Mutational analysis of a nanobody against a putative DNA-binding transcriptional regulator

An arginine, long and positively charged, stood out from a helix at the binding site of the target, a putative DNA-binding transcriptional regulator from Enterobacteriaceae. The binder was a 122-residue nanobody. All structures and changes in binding described here were predicted by computation, and none was measured.

Target sequence: MGWQTRMLELRDKQLIGTNHYHQIRSTLFMMMEWDAEIRERIGVLNYIQQRTGISRSVIAEVLSALRKREYIQMNKGKLVSVTRLPDDY

Starting binder: EVQLQASGGGFVQPGGSLRLSCAASGADFGNWDAGWFRQAPGKEREFVSAIENAGGSNHYYADSVKGRFTISRDNSKNTVYLQMNSLRAEDTATYYCAWLYEYEYDDFELYWGQGTQVTVSS

The predicted pose of the binder on its target:
């Protein structure tokens, strides 16, 4: 494997393995810009996974923790509201 | 009632190995995803590994454990395993298993087991 290929692999690994929470956070903020009618039809776990590729277990853990701390409200898997999101998980 | 029983923790020297188990009961777990998280004293809980059953057997690992830990499952026993090799002091934590159920209409619930302690020290 050539030196340039190794450098690209290191860059890719660094990008892929970091800031899962920040990717989830960014997606939640984007969803809050939608009309509520759209949010009521789209499952938040599914949408985040399709947008980010993060494992469903990590997404579920983050969403559950945010909901328990009342940073977000969800109803039947749909995003209702975001009061605030912490900068770091 | 869904119940999860994690076991297999213990005391081990650096470089050693342990295998954790998490047996699930009280539901049909055929399409559930499962994973492991850990929490050291004074630190936030962190992701360790997950195995997804939806449409395939996707395996996920935190960067800190890749190449050392292996997740697997035995659906006939409703059990997920975490084989931990080349253990280091920083792997010391309480390890929690979790099983993810997804309802119709995009709802979900994450169920947690009791923690099992892993201590890696000389």
């Amino acid at each position: 494997m050539g030196w340039q290929t190794r450098m690209l692999e290191l860059r890719d690994k660094q990008l892929i393995g970091t800031n899962h929470y920040h990717q989830i956070r960014s997606t939640l903020f984007m969803m809050m810009e939608w009309d509520a009618e759209i949010r009521e039809r789209i499952g938040v776990l599914n949408y985040i996974q399709q947008r980010t590729g993060i494992s469903r277990s990590v997404i579920a853990e983050v969403l559950s923790a945010l909901r328990k701390r009342e940073y977000i409200q969800m109803n039947k898997g749909k995003l209702v509201s975001v009061t605030r999101l912490p900068d770091d998980y | 009632e869904v119940q999860l029983q994690a076991s297999g923790g213990g005391f081990v020297q650096p470089g050693g190995s342990l295998r954790l188990s998490c047996a699930a009961s009280g539901a049909d777990f055929g399409n559930w995803d499962a994973g492991w998280f850990r929490q050291a004293p004074g630190k936030e809980r962190e992701f360790v590994s997950a195995i997804e059953n939806a449409g395939g057997s996707n395996h996920y690992y935190a960067d800190s454990v890749k190449g050392r830990f292996t997740i697997s499952r035995d659906n006939s026993k409703n059990t997920v395993y975490l084989q931990m090799n080349s253990l280091r002091a920083e792997d010391t934590a309480t390890y929690y298993c979790a099983w993810l159920y997804e309802y119709e209409y995009d709802d979900f619930e994450l169920y947690w087991g009791q923690g099992t302690q892993v201590t890696v020290s000389s």

Numbering is sequential along each chain and follows no antibody scheme. In the starting model, binder E52, L100 and E102 met the arginine, target R56. Binder F108 lay against a hydrophobic patch, and several framework residues gathered around target E61. Each mutant was made from, and compared with, the best design up to that point, termed the template.

(1) E102I, when compared with the starting binder, produced tighter predicted binding. This CDR3 residue exchanged its salt bridge to target R56 for nonpolar packing against the same arginine. Binder E52 gained a salt bridge to R56, while binder D106 lost one to target K78. Isoleucine may have suited the arginine's aliphatic stem, leaving its charge to other partners. The mutant became the template.

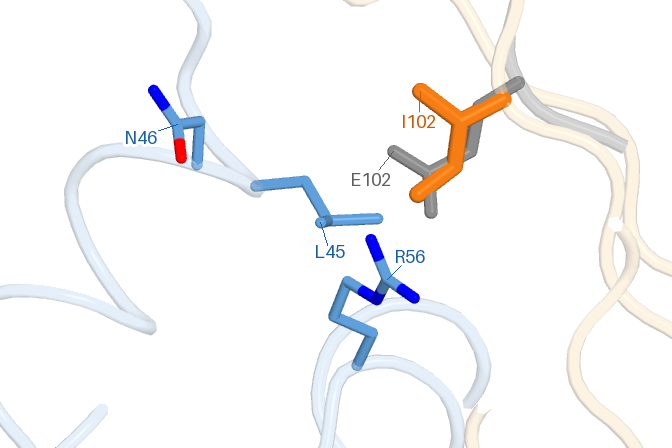
E102I is shown with target L45, N46 and R56, with the old side chain gray, the new one orange and target residues blue. The close-ups each come from a single predicted structure, whose polar contacts are dashed; the text follows the consensus of the predictions, so the two can differ.

(2) When D33W was made, binding was likely to be far poorer. The CDR1 aspartate had formed a salt bridge with target R56, and the mutant could not be placed reliably on the target. Lost charge pairing, the bulky indole or both may have been responsible.

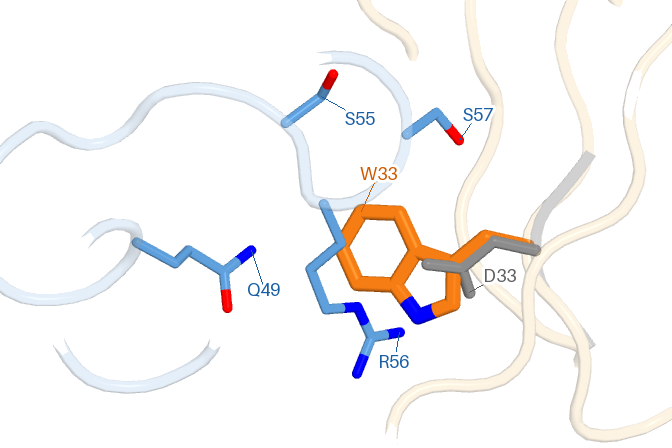
D33W is overlaid on the template's pose near target Q49, S55, R56 and S57.

(3) Owing to L110P, the modelled complex weakened greatly. The CDR3 leucine had packed against target A60 and E61, and no dependable binding mode emerged with proline. Proline has less reach and restricts the backbone, either of which could have disturbed this contact.

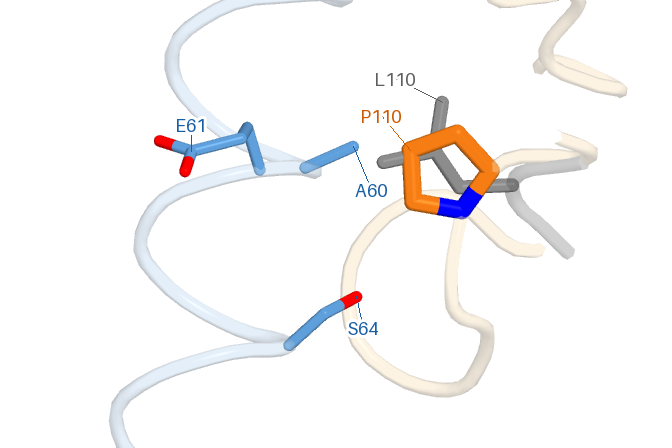
L110P is overlaid on the template's pose near target A60, E61 and S64.

(4) Mutant E52Q/A54E/L100Y was predicted to be strongly affinity-lowering, and its placement was uncertain. In CDR2, E52 had paired with target R56 and hydrogen-bonded to target Q49, whereas A54 had made no stable contact. L100 in CDR3 had rested on target R56 and A60. Neutralizing an acid and enlarging a packed residue were both plausible costs, but the mutations were not separated.

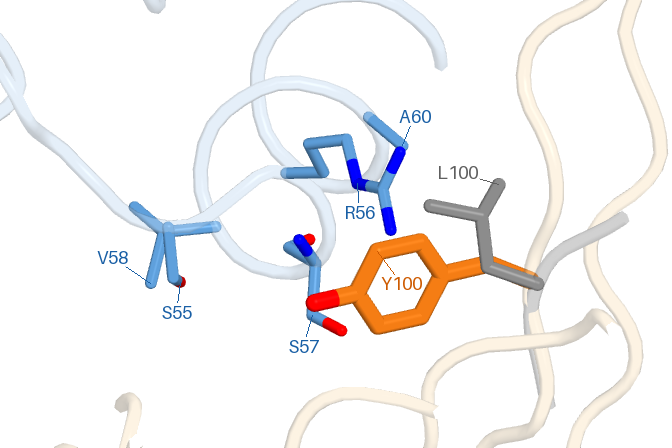
L100Y is overlaid on the template's pose near target S55, R56, S57, V58 and A60.

(5) With F108Y present, the binder's hold was expected to loosen. Both aromatic residues at this CDR3 position packed against target L45, A60 and L63, so the contacts offered no direct explanation. The added hydroxyl may have been poorly accommodated in this nonpolar patch.

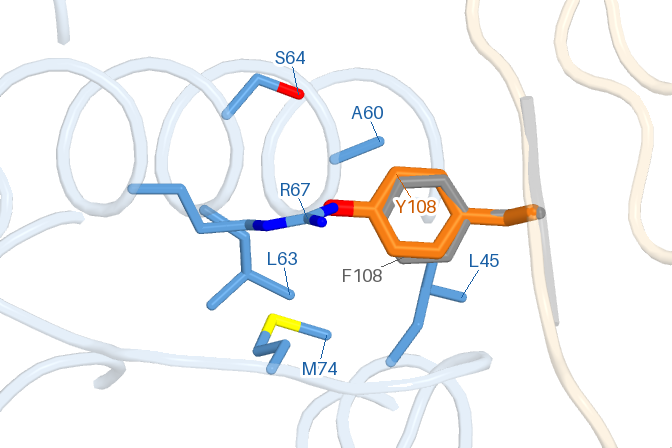
F108Y is shown with target L45, A60, L63, S64, R67 and M74.

(6) The binder was modified through D33N/D106W/L110F, and its predicted affinity fell sharply. No credible complex was obtained. The mutations removed the charge paired with target R56, put an indole where CDR3 residue D106 had met target G43 and N46, and enlarged the residue over target A60 and E61. Their individual effects were unresolved.

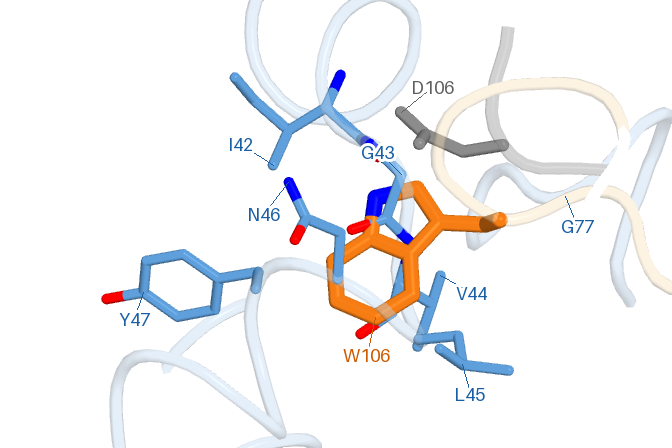
D106W is overlaid on the template's pose near target G43, L45, N46 and neighboring residues.

(7) I102M/D107N/F108Y, relative to the template, gave much looser predicted binding and no trustworthy pose. The original CDR3 residues had packed, respectively, on target R56, K76 and the L45/A60/L63 patch. F108Y alone had been less damaging, suggesting that one or both of the other mutations added to the loss.

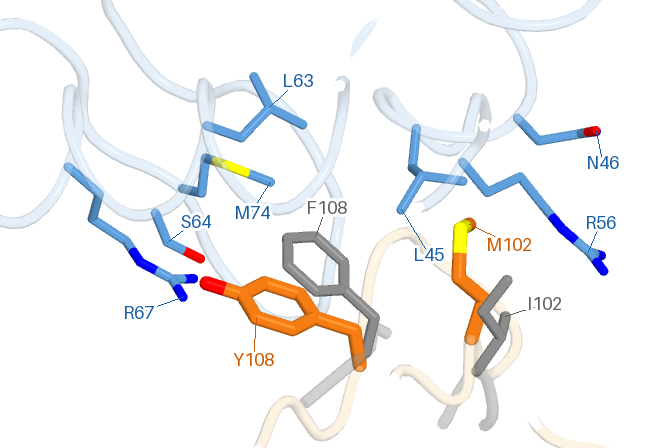
F108Y and I102M are overlaid on the template's pose near target L45, N46, R56, L63 and M74.

(8) When A54I was made, binding was likely to be comparable. The CDR2 alanine had no persistent partner, and isoleucine only grazed target R56, apparently too peripherally to add useful packing. The template, still carrying only E102I, was retained.

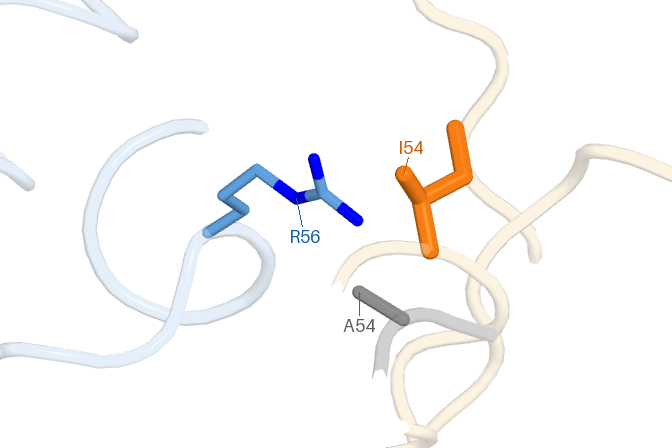
A54I is shown with target R56.

(9) Owing to L110Y, the modelled complex weakened substantially. Tyrosine preserved the leucine's packing on target A60 and E61 and also reached target S57, hydrogen-bonding to its backbone. These contacts did not explain the loss, although the larger, stiffer side chain may have fitted the helix surface less well.

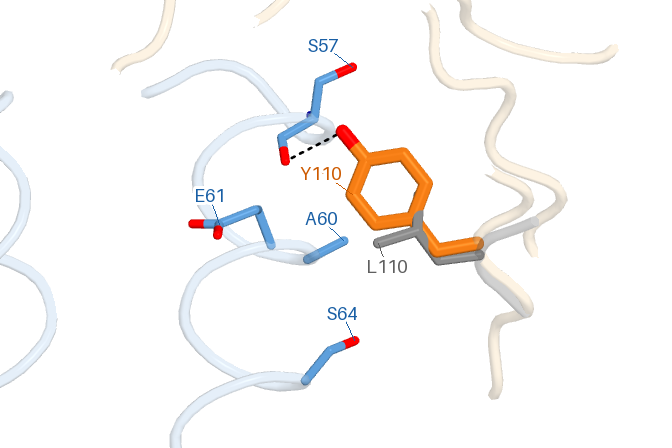
L110Y is shown with target S57, A60, E61 and S64.

(10) Mutant E52M was classed as strongly affinity-lowering in the prediction, which found no reliable pose. Methionine could reproduce neither the glutamate's salt bridge to target R56 nor its hydrogen bond to target Q49. Together with mutant 4, this suggested a preference for an acid here.

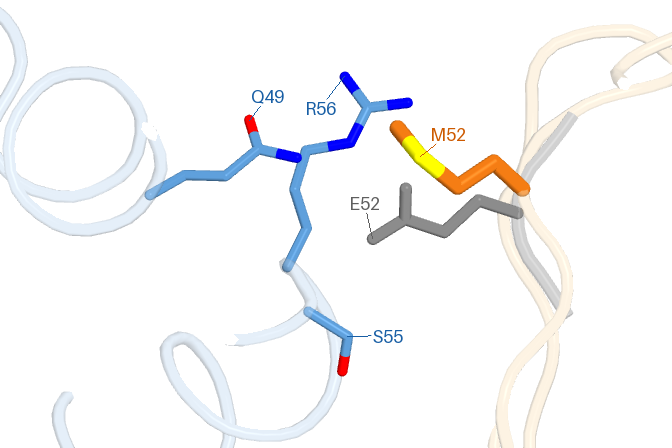
E52M is shown with target Q49, S55 and R56.

(11) With A34G/I102G/D107F present, the binder's hold was expected to loosen greatly. A34 in CDR1 had brushed target S57, I102 had packed on target R56, and D107 had lain against target K76. The mutant's orientation was undetermined. Two glycines may have cost packing and rigidity, but the phenylalanine could equally have contributed.

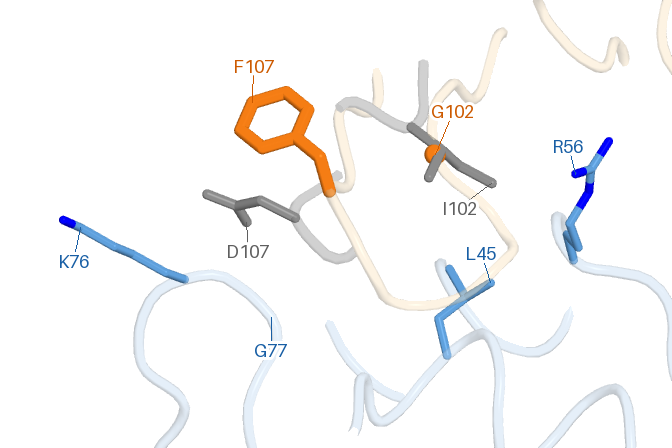
D107F and I102G are overlaid on the template's pose near target L45, R56, K76 and G77.

(12) The binder was modified through Y105D, and its predicted affinity rose. The backbone hydrogen bond from this CDR3 position to target K78 persisted, and binder I102 gained packing on target L45. A negative charge may have suited the neighborhood of target K76 and K78, although no new salt bridge appeared. E102I/Y105D became the template.

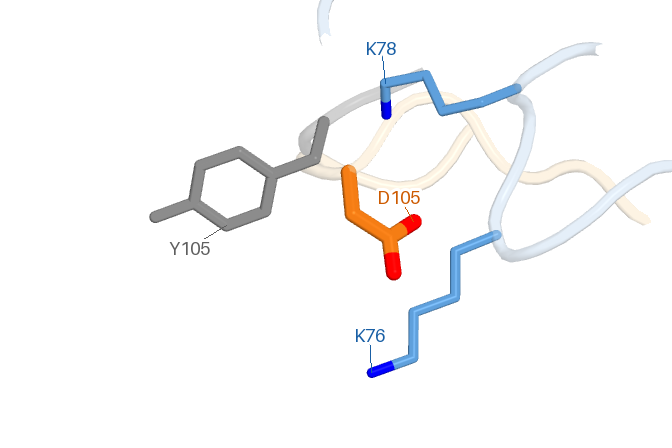
Y105D is shown with target K76 and K78.

(13) G35S/N53G/N58R, when compared with the template, produced tighter predicted binding. S35 in CDR1 and R58 in CDR2 made new, marginal contacts with target S57 and Q49, respectively. Position 53 in CDR2 skimmed target R56 both before and after. Such light contacts did not account for the gain, and no single mutation could be credited. All three were carried forward.

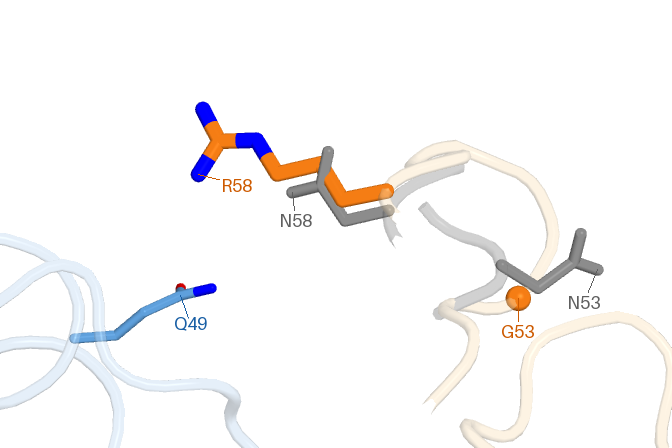
N53G and N58R are shown with target Q49.

(14) When A50H/I102Q/D105Q was made, binding was likely to be far poorer. In CDR2, A50 had scarcely reached target S55 and S57, whereas histidine packed against S55 through S57 and hydrogen-bonded to S57. Binder Q102 traded packing on target R56 for hydrogen bonds to it and to target N46, and Q105 lost the bond to target K78. Binder R45 and E52 also lost packing on target E61 and R56, respectively. The new polar contacts apparently failed to compensate.

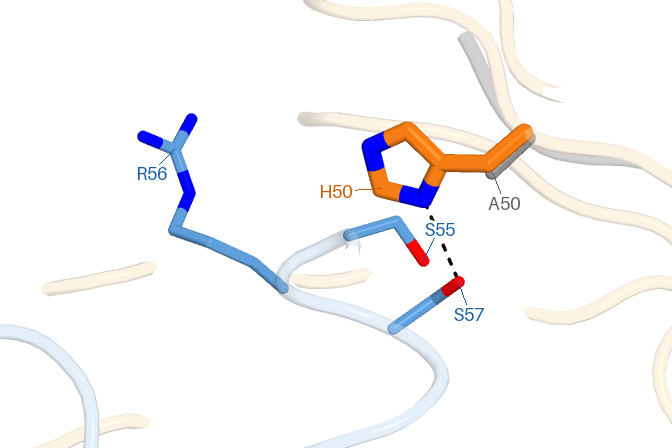
A50H is shown with target S55, R56 and S57.

(15) Owing to A50Q, the modelled complex weakened. Glutamine packed on and hydrogen-bonded to target S55 and S57, and bonded to the backbone of R56 and S57. Binder S35 and F37 also gained contacts with target S57. The loss despite these additions suggested crowding, or a cost of burying polar groups, where alanine had fitted easily.

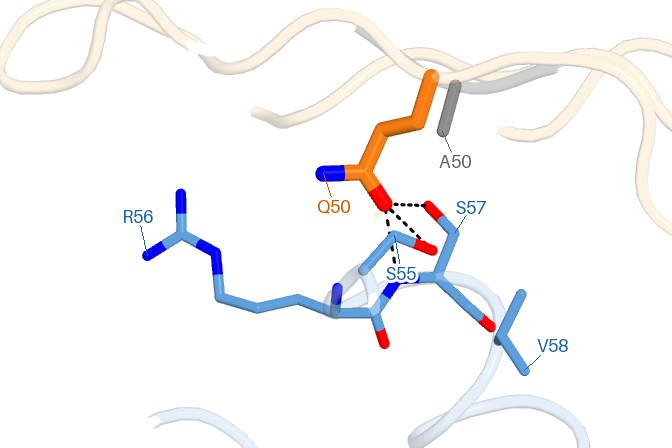
A50Q is shown with target S55, R56, S57 and V58.

(16) L110P, made again on the current template, was predicted to be affinity-lowering. A pose was obtained this time, in which proline left target A60 and E61 and only brushed S64. Binder R45 and W112 lost packing on target E61, and binder E52 on target R56. New contacts from binder D105 to target K76, and from binder D106 to the backbone of target V44 and L45, seemed insufficient compensation.

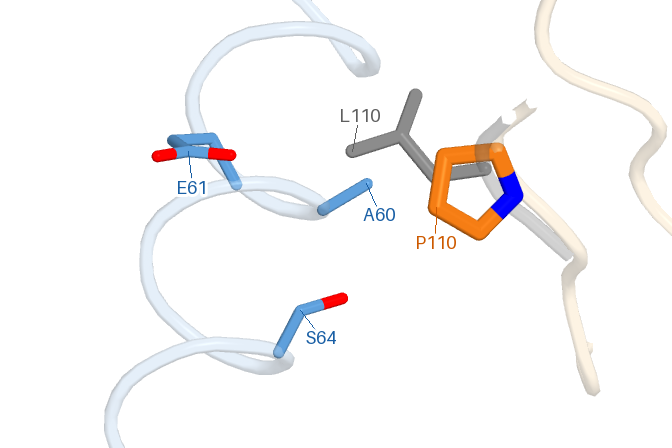
L110P is shown with target A60, E61 and S64.

(17) With F108W present, the binder's grip was expected to hold. Tryptophan kept the packing on target L45, A60 and L63, extended it to R67 and M74, and hydrogen-bonded to S64. Binder D106 gained a hydrogen bond to target N46, while binder E52 lost packing on target R56. The patch thus appeared to accept a larger ring without net benefit, making size alone an unlikely explanation for F108Y. The template was retained.

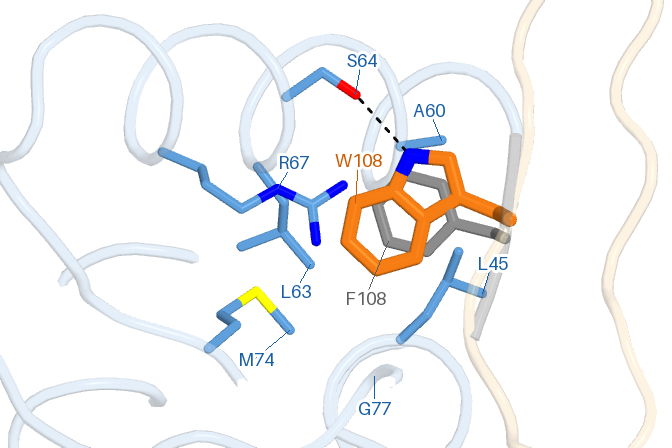
F108W is shown with target L45, A60, L63, S64, R67 and M74.

The best design overall was mutant 13, which carried G35S/N53G/N58R/E102I/Y105D. It had a confidently modelled interface and was predicted to bind far better than the starting binder.

Final binder: EVQLQASGGGFVQPGGSLRLSCAASGADFGNWDASWFRQAPGKEREFVSAIEGAGGSRHYYADSVKGRFTISRDNSKNTVYLQMNSLRAEDTATYYCAWLYIYEDDDFELYWGQGTQVTVSS

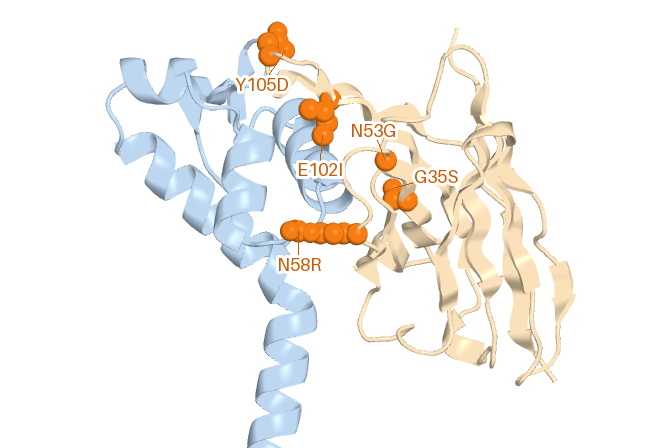
The whole final complex is shown with the target pale blue, the binder pale orange and side chains that differ from the start as orange spheres.

The predictions favored surrounding target R56 with acids at binder positions 33 and 52 and aliphatic side chains at 100 and 102, although position 100 was never varied alone. Target L45, A60 and L63 were best served by phenylalanine or tryptophan at binder position 108, and target A60 and E61 by leucine at 110. Aspartate was preferred to tyrosine at binder position 105, beside target K78. Binder framework residues F37, R45 and W112 on target E61, F47 on target V58 and Y60 on target S55 also carried the interface, but were untested.

The predictions disfavored replacing binder D33 or E52 with hydrophobic residues, tyrosine at 108, proline or tyrosine at 110, and larger polar side chains in place of A50. Additional hydrogen bonds and contacts did not in themselves improve predicted binding.